Reshaping a nanobody against a fungal DUF718 protein

The surface this nanobody is modelled to cover is made mostly of helices, with a short stretch of loop alongside, and it mixes charged, polar and oily side chains. It belongs to a DUF718 domain protein from the Pezizomycotina fungi.

The target's sequence is: MAPVRRIAQIVHLKPSAVEAYKECHANVWPEVLQQIKECNIRDYSIFFDNERTLFATFKYVGDDYEADMEKMRANPRVREWWAMTDGMQESPIPGAVSSAEGSGWWKVLDEVFYTD

The starting nanobody is: QGQLVESGGGLVQPGGSLRLSCADAGDTFGIVMEAWYRQAPGKERELVARIIFGTFIDYADFVKGRFTISRDNAKSTLYLQMNSLKPEDTAMYYCARIDYDPEAEKTNFYWGQGTRVTVSA

Computed backbone of the complex, before any changes:
């Protein structure tokens, strides 16, 4: 049985996009939700500090993280979703391009404590 | 094909203005996004401007300050006001819309047929 990976990430939300961002996530596209499940992502949450920072966490329960992320990046509906949400966000990663291209958009955080 | 009909394209001199219109002629669900895209010969289609949930407006870096996207809800029409036009703005311009039907749990993506904008020196 493969160990569960816990991932935590941050990105900044443009102040003018707060309402639109929340409305997007009240009705995430079923095609996007299905791809998340198929790519072995579980317990996916996005938190907002009501200032500028979005915090995402999820568990990865698959066997090949890179292959699953490549599958996700290849899905046209996911790419359309990310193009929309990327426009509402500002990446804290210098030189970031988008969620679909380049070396990353959400900044991955180190886990400094965990208990079950 | 599509339920979106663009108009207002044409030939214009550099520095000129055009207003593009996109009429919504079909049944609609909850609107998620309305957008203008463009495609120049030999190039990929690229975003120009969009409105998300009627509240967040996003412009491509290359058009910020020159173009304005807006919507007339009473007429169900999306506009793109294009000012200070440059030869590099020459392209086919397309409107697009994404709707979400929560009962069917389905998204719909619509493209118009496009309207040509030519900016010649």
């Amino acid at each position: 049985m493969a160990p569960v990976r816990r991932i935590a990430q941050i990105v900044h939300l443009k102040p003018s996009a707060v309402e639109a961002y929340k409305e997007c996530h009240a009705n995430v596209w079923p095609e996007v939700l299905q791809q998340i499940k198929e790519c072995n992502i579980r317990d996916y949450s996005i938190f907002f500090d009501n200032e500028r920072t979005l915090f995402a966490t999820f568990k990865y329960v698959g066997d090949d993280y890179e292959a699953d992320m490549e599958k996700m990046r290849a899905n046209p509906r996911v790419r359309e979703w990310w193009a929309m949400t990327d426009g509402m966000q500002e990446s804290p990663i210098p030189g970031a391009v988008s969620s679909a291209e380049g070396s990353g958009w959400w900044k991955v955080l180190d886990e400094v404590f965990y208990t079950d | 094909q599509g339920q979106l009909v663009e108009s207002g394209g044409g030939l214009v001199q550099p520095g000129g203005s055009l207003r593009l219109s996109c009429a919504d002629a079909g049944d609609t669900f909850g609107i998620v996004m309305e957008a203008w895209y463009r495609q120049a010969p030999g190039k990929e289609r690229e975003l120009v401007a969009r409105i998300i949930f009627g509240t967040f407006i996003d412009y491509a870096d290359f058009v910020k300050g020159r173009f304005t996207i807006s919507r007339d809800n009473a007429k169900s029409t999306l506009y793109l006001q294009m000012n200070s036009l440059k030869p590099e703005d020459t392209a086919m311009y397309y409107c697009a819309r994404i709707d979400y039907d929560p009962e069917a749990e389905k998204t719909n993506f619509y493209w118009g047929q496009g309207t040509r904008v030519t900016v010649s020196a």

Nothing here is measured: structures and outcomes alike are computed predictions. Each design makes one or more replacements in the best nanobody so far, called the reference, and is compared with it. The replacements fall in the nanobody's three binding loops, CDR1, CDR2 and CDR3. The first reference is the starting nanobody, which cannot be placed on the target with any confidence.

Is F56M with D58Y and I98V something I'd regret ordering? Probably, since predicted binding gets worse. The design trades an aromatic ring at one CDR2 position for a ring at another and trims a CDR3 side chain. Neither version has a dependable pose, so contacts cannot explain the drop. The start remains the reference.

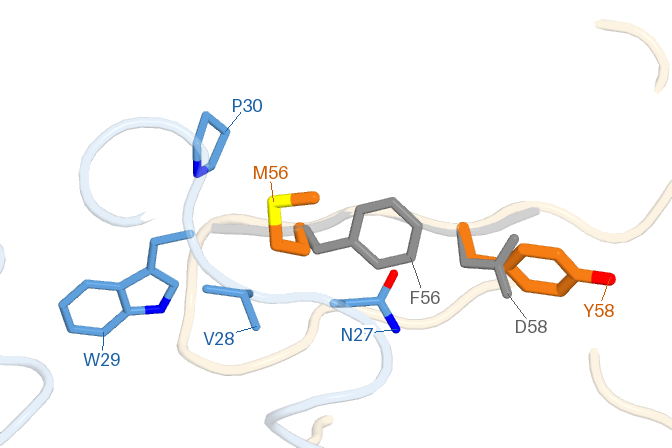
F56M and D58Y near target residues N27, V28, W29 and P30, with the old binder laid onto the new pose, old side chains in gray, new ones in orange and target residues in blue. In every panel, a dashed line is a polar contact in that particular model; the text counts only contacts that most of the models share.

Is it true that G30K, I52V and F109R would leave binding unaffected? No, predicted binding rises, and the nanobody now settles into a definite pose. K30 in CDR1 forms a salt bridge with the target's E23, and R109 in CDR3 forms another with its E80. In CDR2, V52 rests against the target's A20, M84 and M88. Two charge pairs and a hydrophobic contact plausibly fix the orientation, though no single replacement can take the credit. All three carry forward.

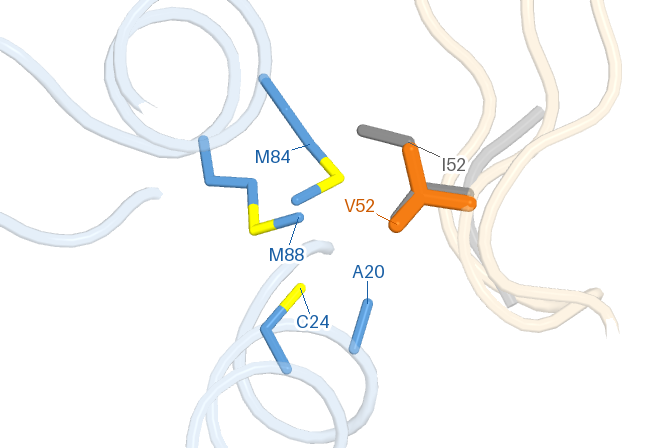
I52V beside target residues A20, C24, M84 and M88.

Does the variant with K30R, V52I and E105K hold onto the target as well as before? Yes, about as well in the prediction. Arginine keeps the salt bridge to the target's E23, and isoleucine meets the same three residues as valine. Position 105, in CDR3, only grazes the target's P30 with either charge. With nothing gained, the reference stays.

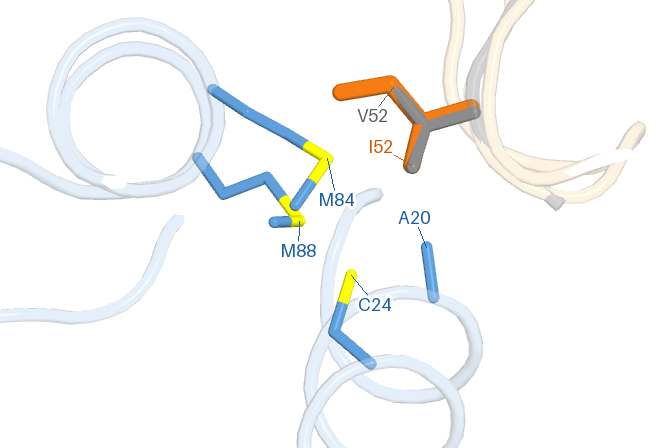
V52I among the target's A20, C24, M84 and M88.

Would I regret ordering F56L, D58S and E105S? Probably: modelled binding gets far worse, and the pose becomes uncertain. In the reference, the ring of F56 lies across the target's S16, A17, G87 and M88, while D58 and E105 hardly reach the target. Small residues like these can let a flat ring come close to the backbone, so losing the ring is the likeliest cause, though it is not isolated here.

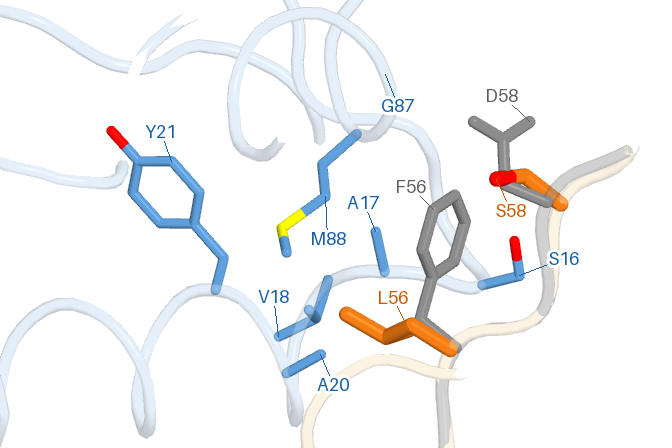
F56L and D58S laid onto the earlier pose, near the target's S16, A17, G87 and M88.

Is it true that V52I alone would make no difference? No, predicted binding drops sharply, and no reliable pose remains. Isoleucine is just one carbon larger than the valine that sits against the target's A20, M84 and M88. Crowding is a tempting explanation, but the same isoleucine fits when K30R and E105K accompany it. Its effect seems to depend on context in a way the contacts don't explain, and valine stays.

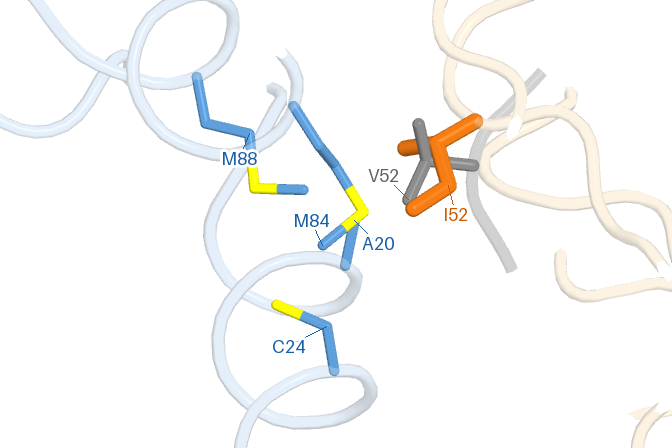
V52I with target residues A20, C24, M84 and M88.

Does the nanobody hold on as well with F53L, Y100F and T107S? No, it is predicted to hold on far less well, with no clear placement. In the reference, F53 in CDR2 leans on the target's E23 and C24. In CDR3, Y100 meets the target's N27 and P30, and T107 meets its W29. The replacements remove a ring, a hydroxyl and a methyl group respectively, and any one loss, or their sum, could be responsible.

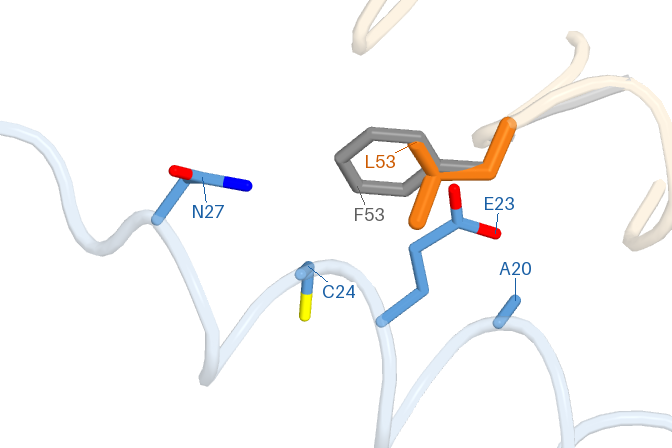
F53L beside the target's A20, E23, C24 and N27.

Is the combination of V52W, T55Q and F56Y an order I'd regret? Probably, as computed binding is much worse and the pose is no longer trustworthy. Tryptophan may be too bulky for valine's place against the target's A20, M84 and M88. However, the design also lengthens T55, which skims the target's E19 and A20, and adds a hydroxyl to the ring of F56, so the cause remains open.

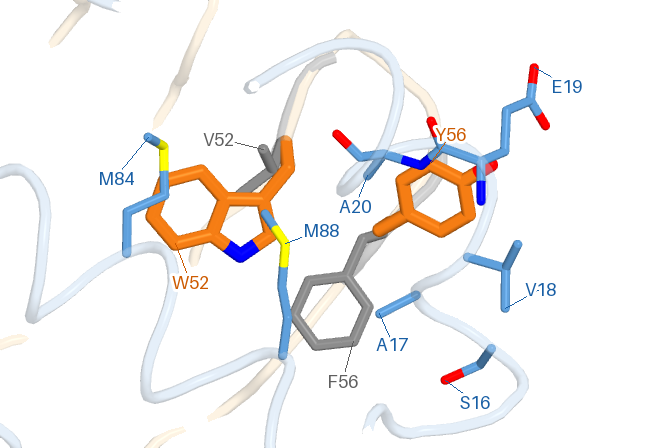
F56Y and V52W laid onto the earlier pose, near the target's S16, A17, A20, M84 and M88.

Would F53G leave binding to the target unaffected? No, predicted binding falls steeply, and the nanobody loses its defined position. Glycine removes the whole side chain that touches the target's E23 and C24. It also gives the backbone unusual freedom, so the damage may come from a floppier CDR2 and need not mean that a ring is required.

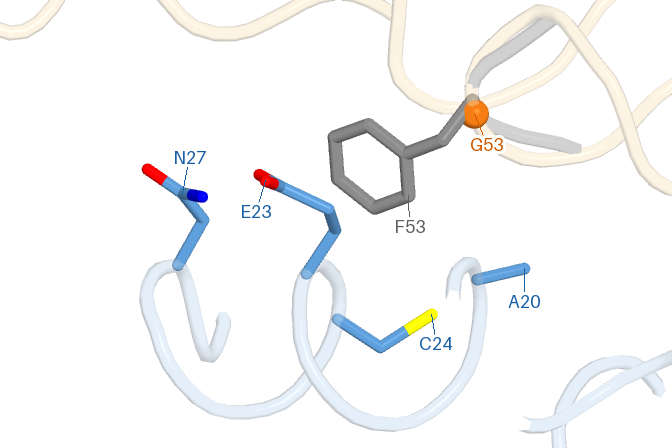
F53G laid onto the earlier pose, with target residues A20, E23, C24 and N27.

Does a design with V52F, T55F and D58T keep its grip? No, its modelled grip is far weaker and its pose unresolved. T55 and D58 make only glancing contacts in the reference, whereas V52 is seated against the target's two methionines, M84 and M88. As with tryptophan, an aromatic at 52 may overfill that space, although the other replacements could contribute.

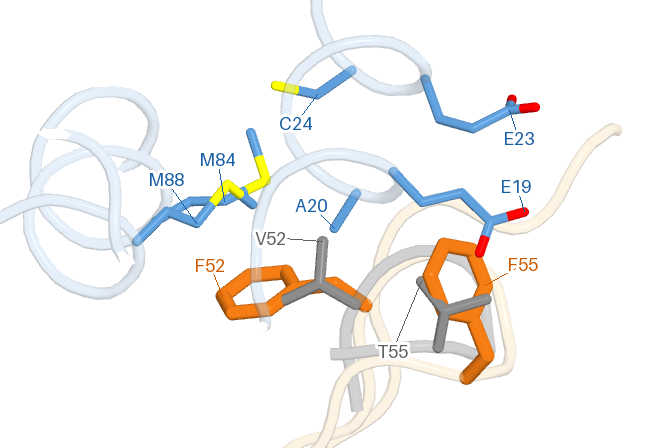
V52F and T55F near the target's E19, A20, E23, M84 and M88.

Is T107V something I'd regret ordering, binding-wise? No, it improves predicted binding. Threonine and valine have nearly the same shape, and both lie against the target's W29, but valine has a methyl in place of the hydroxyl. That probably makes it a better neighbor for the large, mostly nonpolar tryptophan ring. The nanobody's R109 also gains a second salt bridge, to the target's E31. This design becomes the reference.

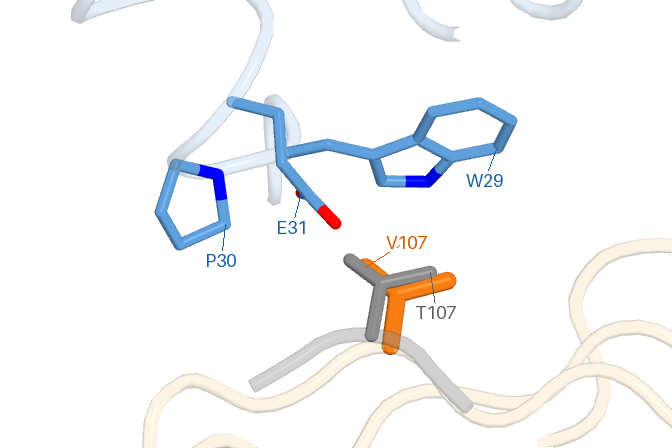
T107V beside target residues W29, P30 and E31.

Is it true that D58K, I98Y and Y100T would leave binding as it is? No, computed binding drops a long way, and the pose is in doubt. I98 in CDR3 is another partner of the target's W29, and tyrosine may be too large for its place. The design also reverses a charge near the target's G87 and removes the ring facing its N27 and P30, and these effects cannot be separated.

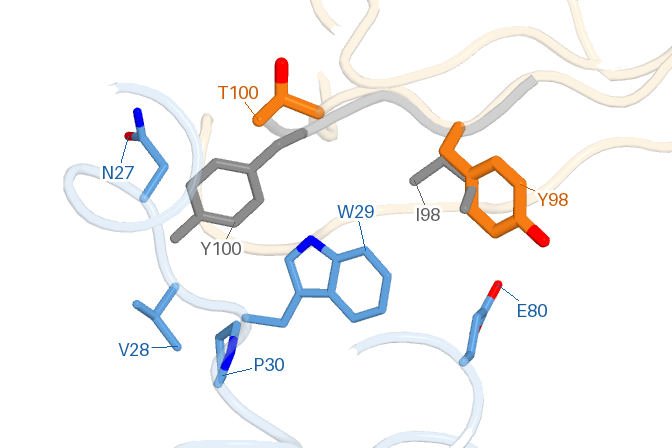
I98Y and Y100T laid onto the earlier pose, near the target's N27, W29, P30 and E80.

Does the Y100A variant still hold on as well as the reference? Yes, it is predicted to do about as well. Alanine gives up tyrosine's contacts with the target's N27 and P30, and the nanobody's F53 loses touch with the target's A20. Those contacts apparently add little, a reminder that a residue can sit in an interface without carrying it. The reference keeps its tyrosine.

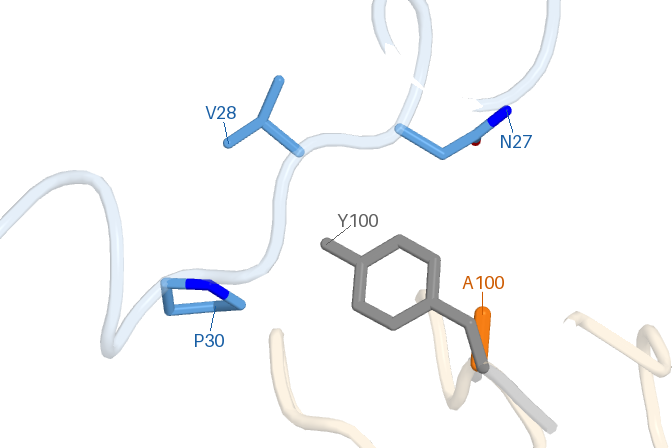
Y100A beside the target's N27, V28 and P30.

Would I be sorry to have ordered K30R, F56L and R109N? Probably, because predicted binding is far worse, with no settled pose. Neutral asparagine cannot reproduce the salt bridges from R109 to the target's E31 and E80. Leucine lacks the flat face that F56 now spreads over the target's K14, S16, A17, G87 and M88. Both are plausible culprits, more so than K30R, which keeps its salt bridge in an earlier design.

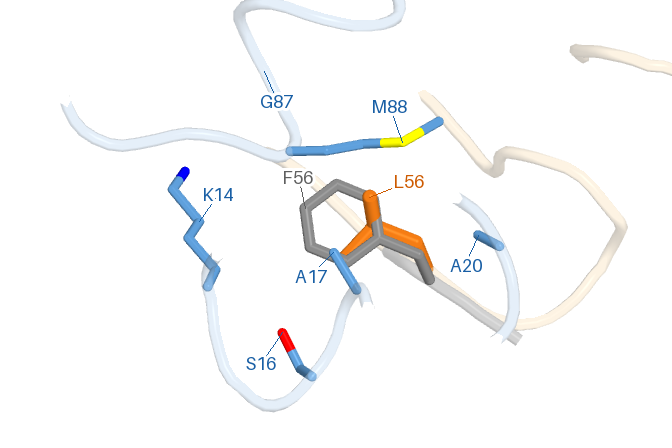
F56L with target residues K14, S16, A17, G87 and M88.

Is it true that F56R would have no effect on binding? No, modelled binding plunges, and the placement becomes unreliable. This time position 56 is tested alone. A flexible, charged arginine is probably a poor substitute for a rigid ring against the target's A17, G87 and M88, and the target's K14 may repel it. Phenylalanine stays.

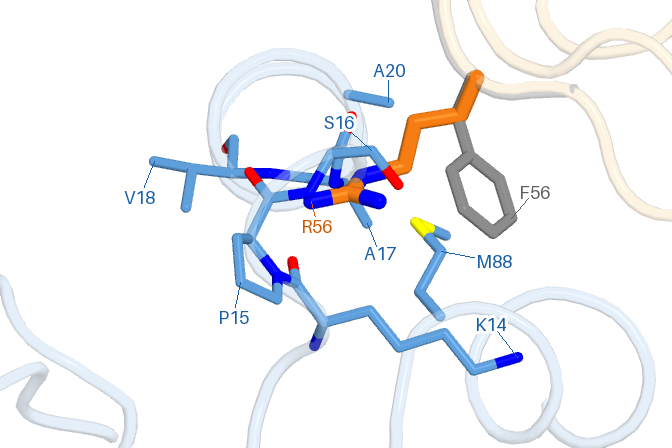
F56R laid onto the earlier pose, near the target's K14, S16, A17 and M88.

Does the variant with F53L, Y100S and R109H hold on as well as before? Yes, its predicted hold is about the same. Leucine covers the target's A20, E23 and C24 as phenylalanine does, while serine makes no lasting contact and V52 slips away from the target's A20. Histidine gives up arginine's two salt bridges but nestles against the target's R77 and E80 and hydrogen bonds to both. Being mostly neutral, it may also ease repulsion from R77. The reference is unchanged.

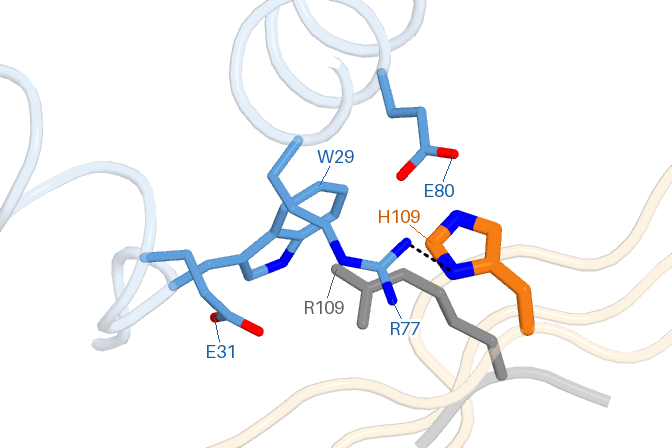
R109H among target residues W29, E31, R77 and E80.

Is E105V a replacement I'd regret ordering? No, binding is predicted to improve. Glutamate only brushes the target's P30, whereas valine sits against it. Proline's ring is a small hydrocarbon surface with no charge to pair with, which would explain why valine helps while lysine, in an earlier combination, makes no better contact than glutamate. E105V joins the reference.

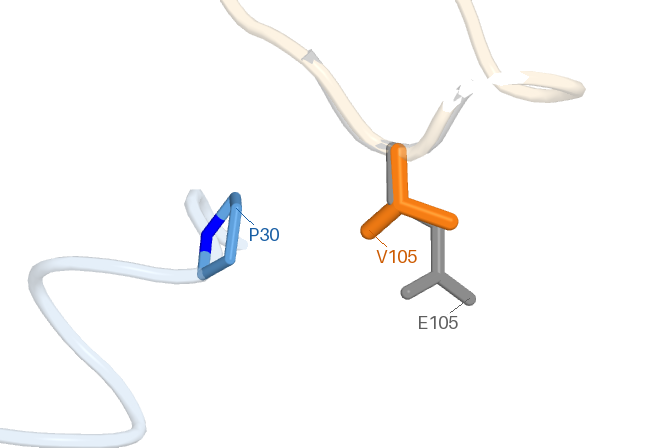
E105V beside the target's P30.

Would I98Q leave binding unaffected? No, computed binding falls heavily, and no convincing pose emerges. In the reference, I98 presses against the target's W29 and E80. Glutamine is similar in size but ends in a polar amide, which is costly to shield from water without hydrogen bond partners. The position seems to need a hydrophobic side chain, and isoleucine stays.

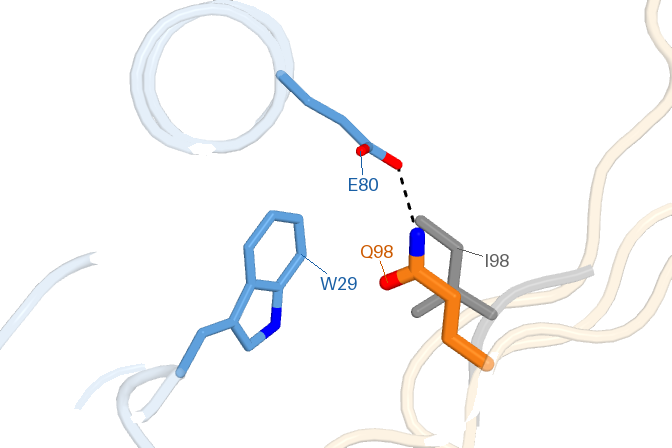
I98Q with target residues W29 and E80.

Does the V107T variant grip the target as well as the reference? No, it is predicted to hold on less well. The restored threonine still touches the target's W29 and even adds a hydrogen bond to its E31, while F53 loses contact with the target's A20. The new bond may not repay the cost of taking a hydroxyl out of water. Valine is favored in both directions of this swap, and it stays.

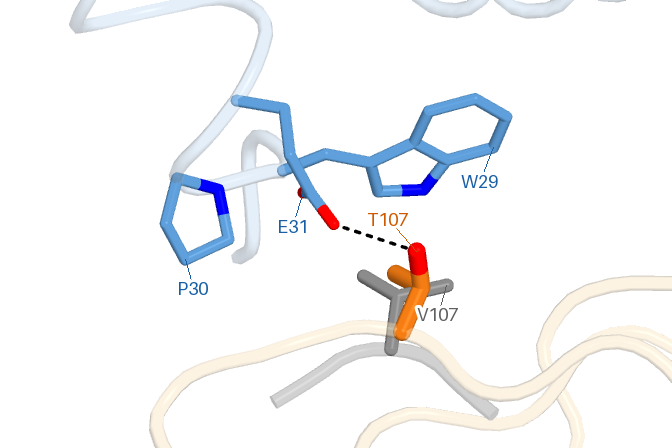
V107T near the target's W29, P30 and E31.

Would I regret ordering F53A, D101N and K106E? No, predicted binding improves, and the design becomes the reference. Alanine still reaches the target's A20 and E23, though no longer its C24, so the ring is dispensable here. CDR3 positions 101 and 106 have no consistent contact with the target before or after. The contacts don't explain the gain, and it belongs to the three replacements together.

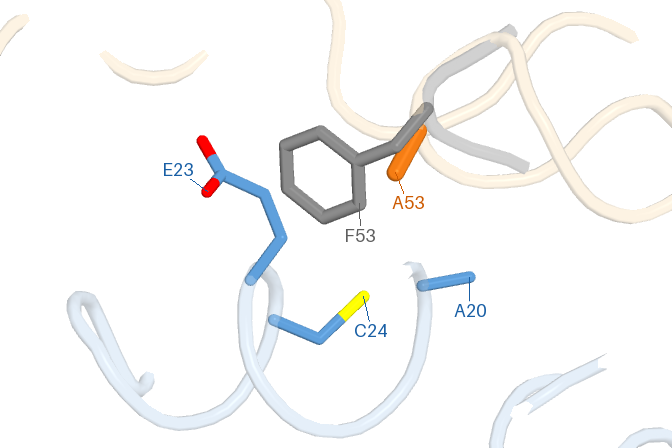
F53A beside target residues A20, E23 and C24.

That design is the best overall, with a confidently modelled interface and far better predicted binding than the start. It carries G30K, I52V, F53A, D101N, E105V, K106E, T107V and F109R.

Its sequence is: QGQLVESGGGLVQPGGSLRLSCADAGDTFKIVMEAWYRQAPGKERELVARIVAGTFIDYADFVKGRFTISRDNAKSTLYLQMNSLKPEDTAMYYCARIDYNPEAVEVNRYWGQGTRVTVSA

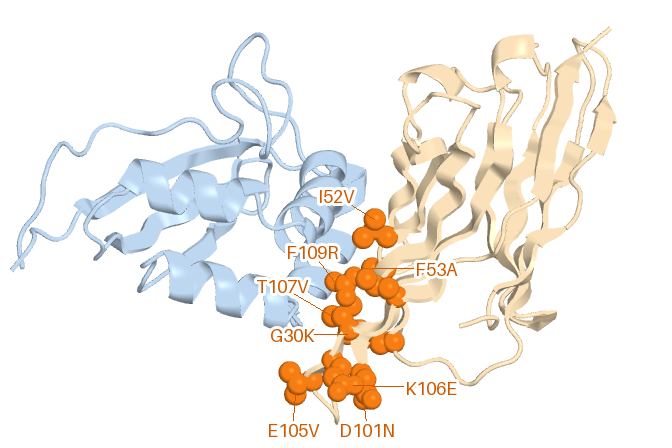
The whole final complex, with the target in pale blue, the nanobody in pale orange and the side chains that differ from the start as orange spheres.

The predictions favor a binder that covers two hydrophobic areas on this target. Around the target's W29 and P30, they prefer branched, nonpolar side chains: I98, V105 and V107, each of which fares better than a polar or charged alternative in a single replacement. Around the target's A20, M84, G87 and M88, they prefer a compact valine at 52 and a flat phenylalanine at 56. The nanobody's V32 spans both areas by touching W29 and M84, and its R50 hydrogen bonds to the backbone of the target's A83, but neither is varied here.

For the target's acidic residues, the predictions favor a positive side chain at 30, facing E23, and arginine at 109, facing E31 and E80, with histidine a possible alternative there. Position 53 can be as small as alanine, and position 100 can lose its ring at little predicted cost. The things to avoid are glycine at 53, polar side chains at 98 and 107, and arginine at 56. Other departures from F56 and anything larger than valine at 52 also look risky, though that evidence comes mostly from combined replacements, and isoleucine at 52 is tolerated in one setting.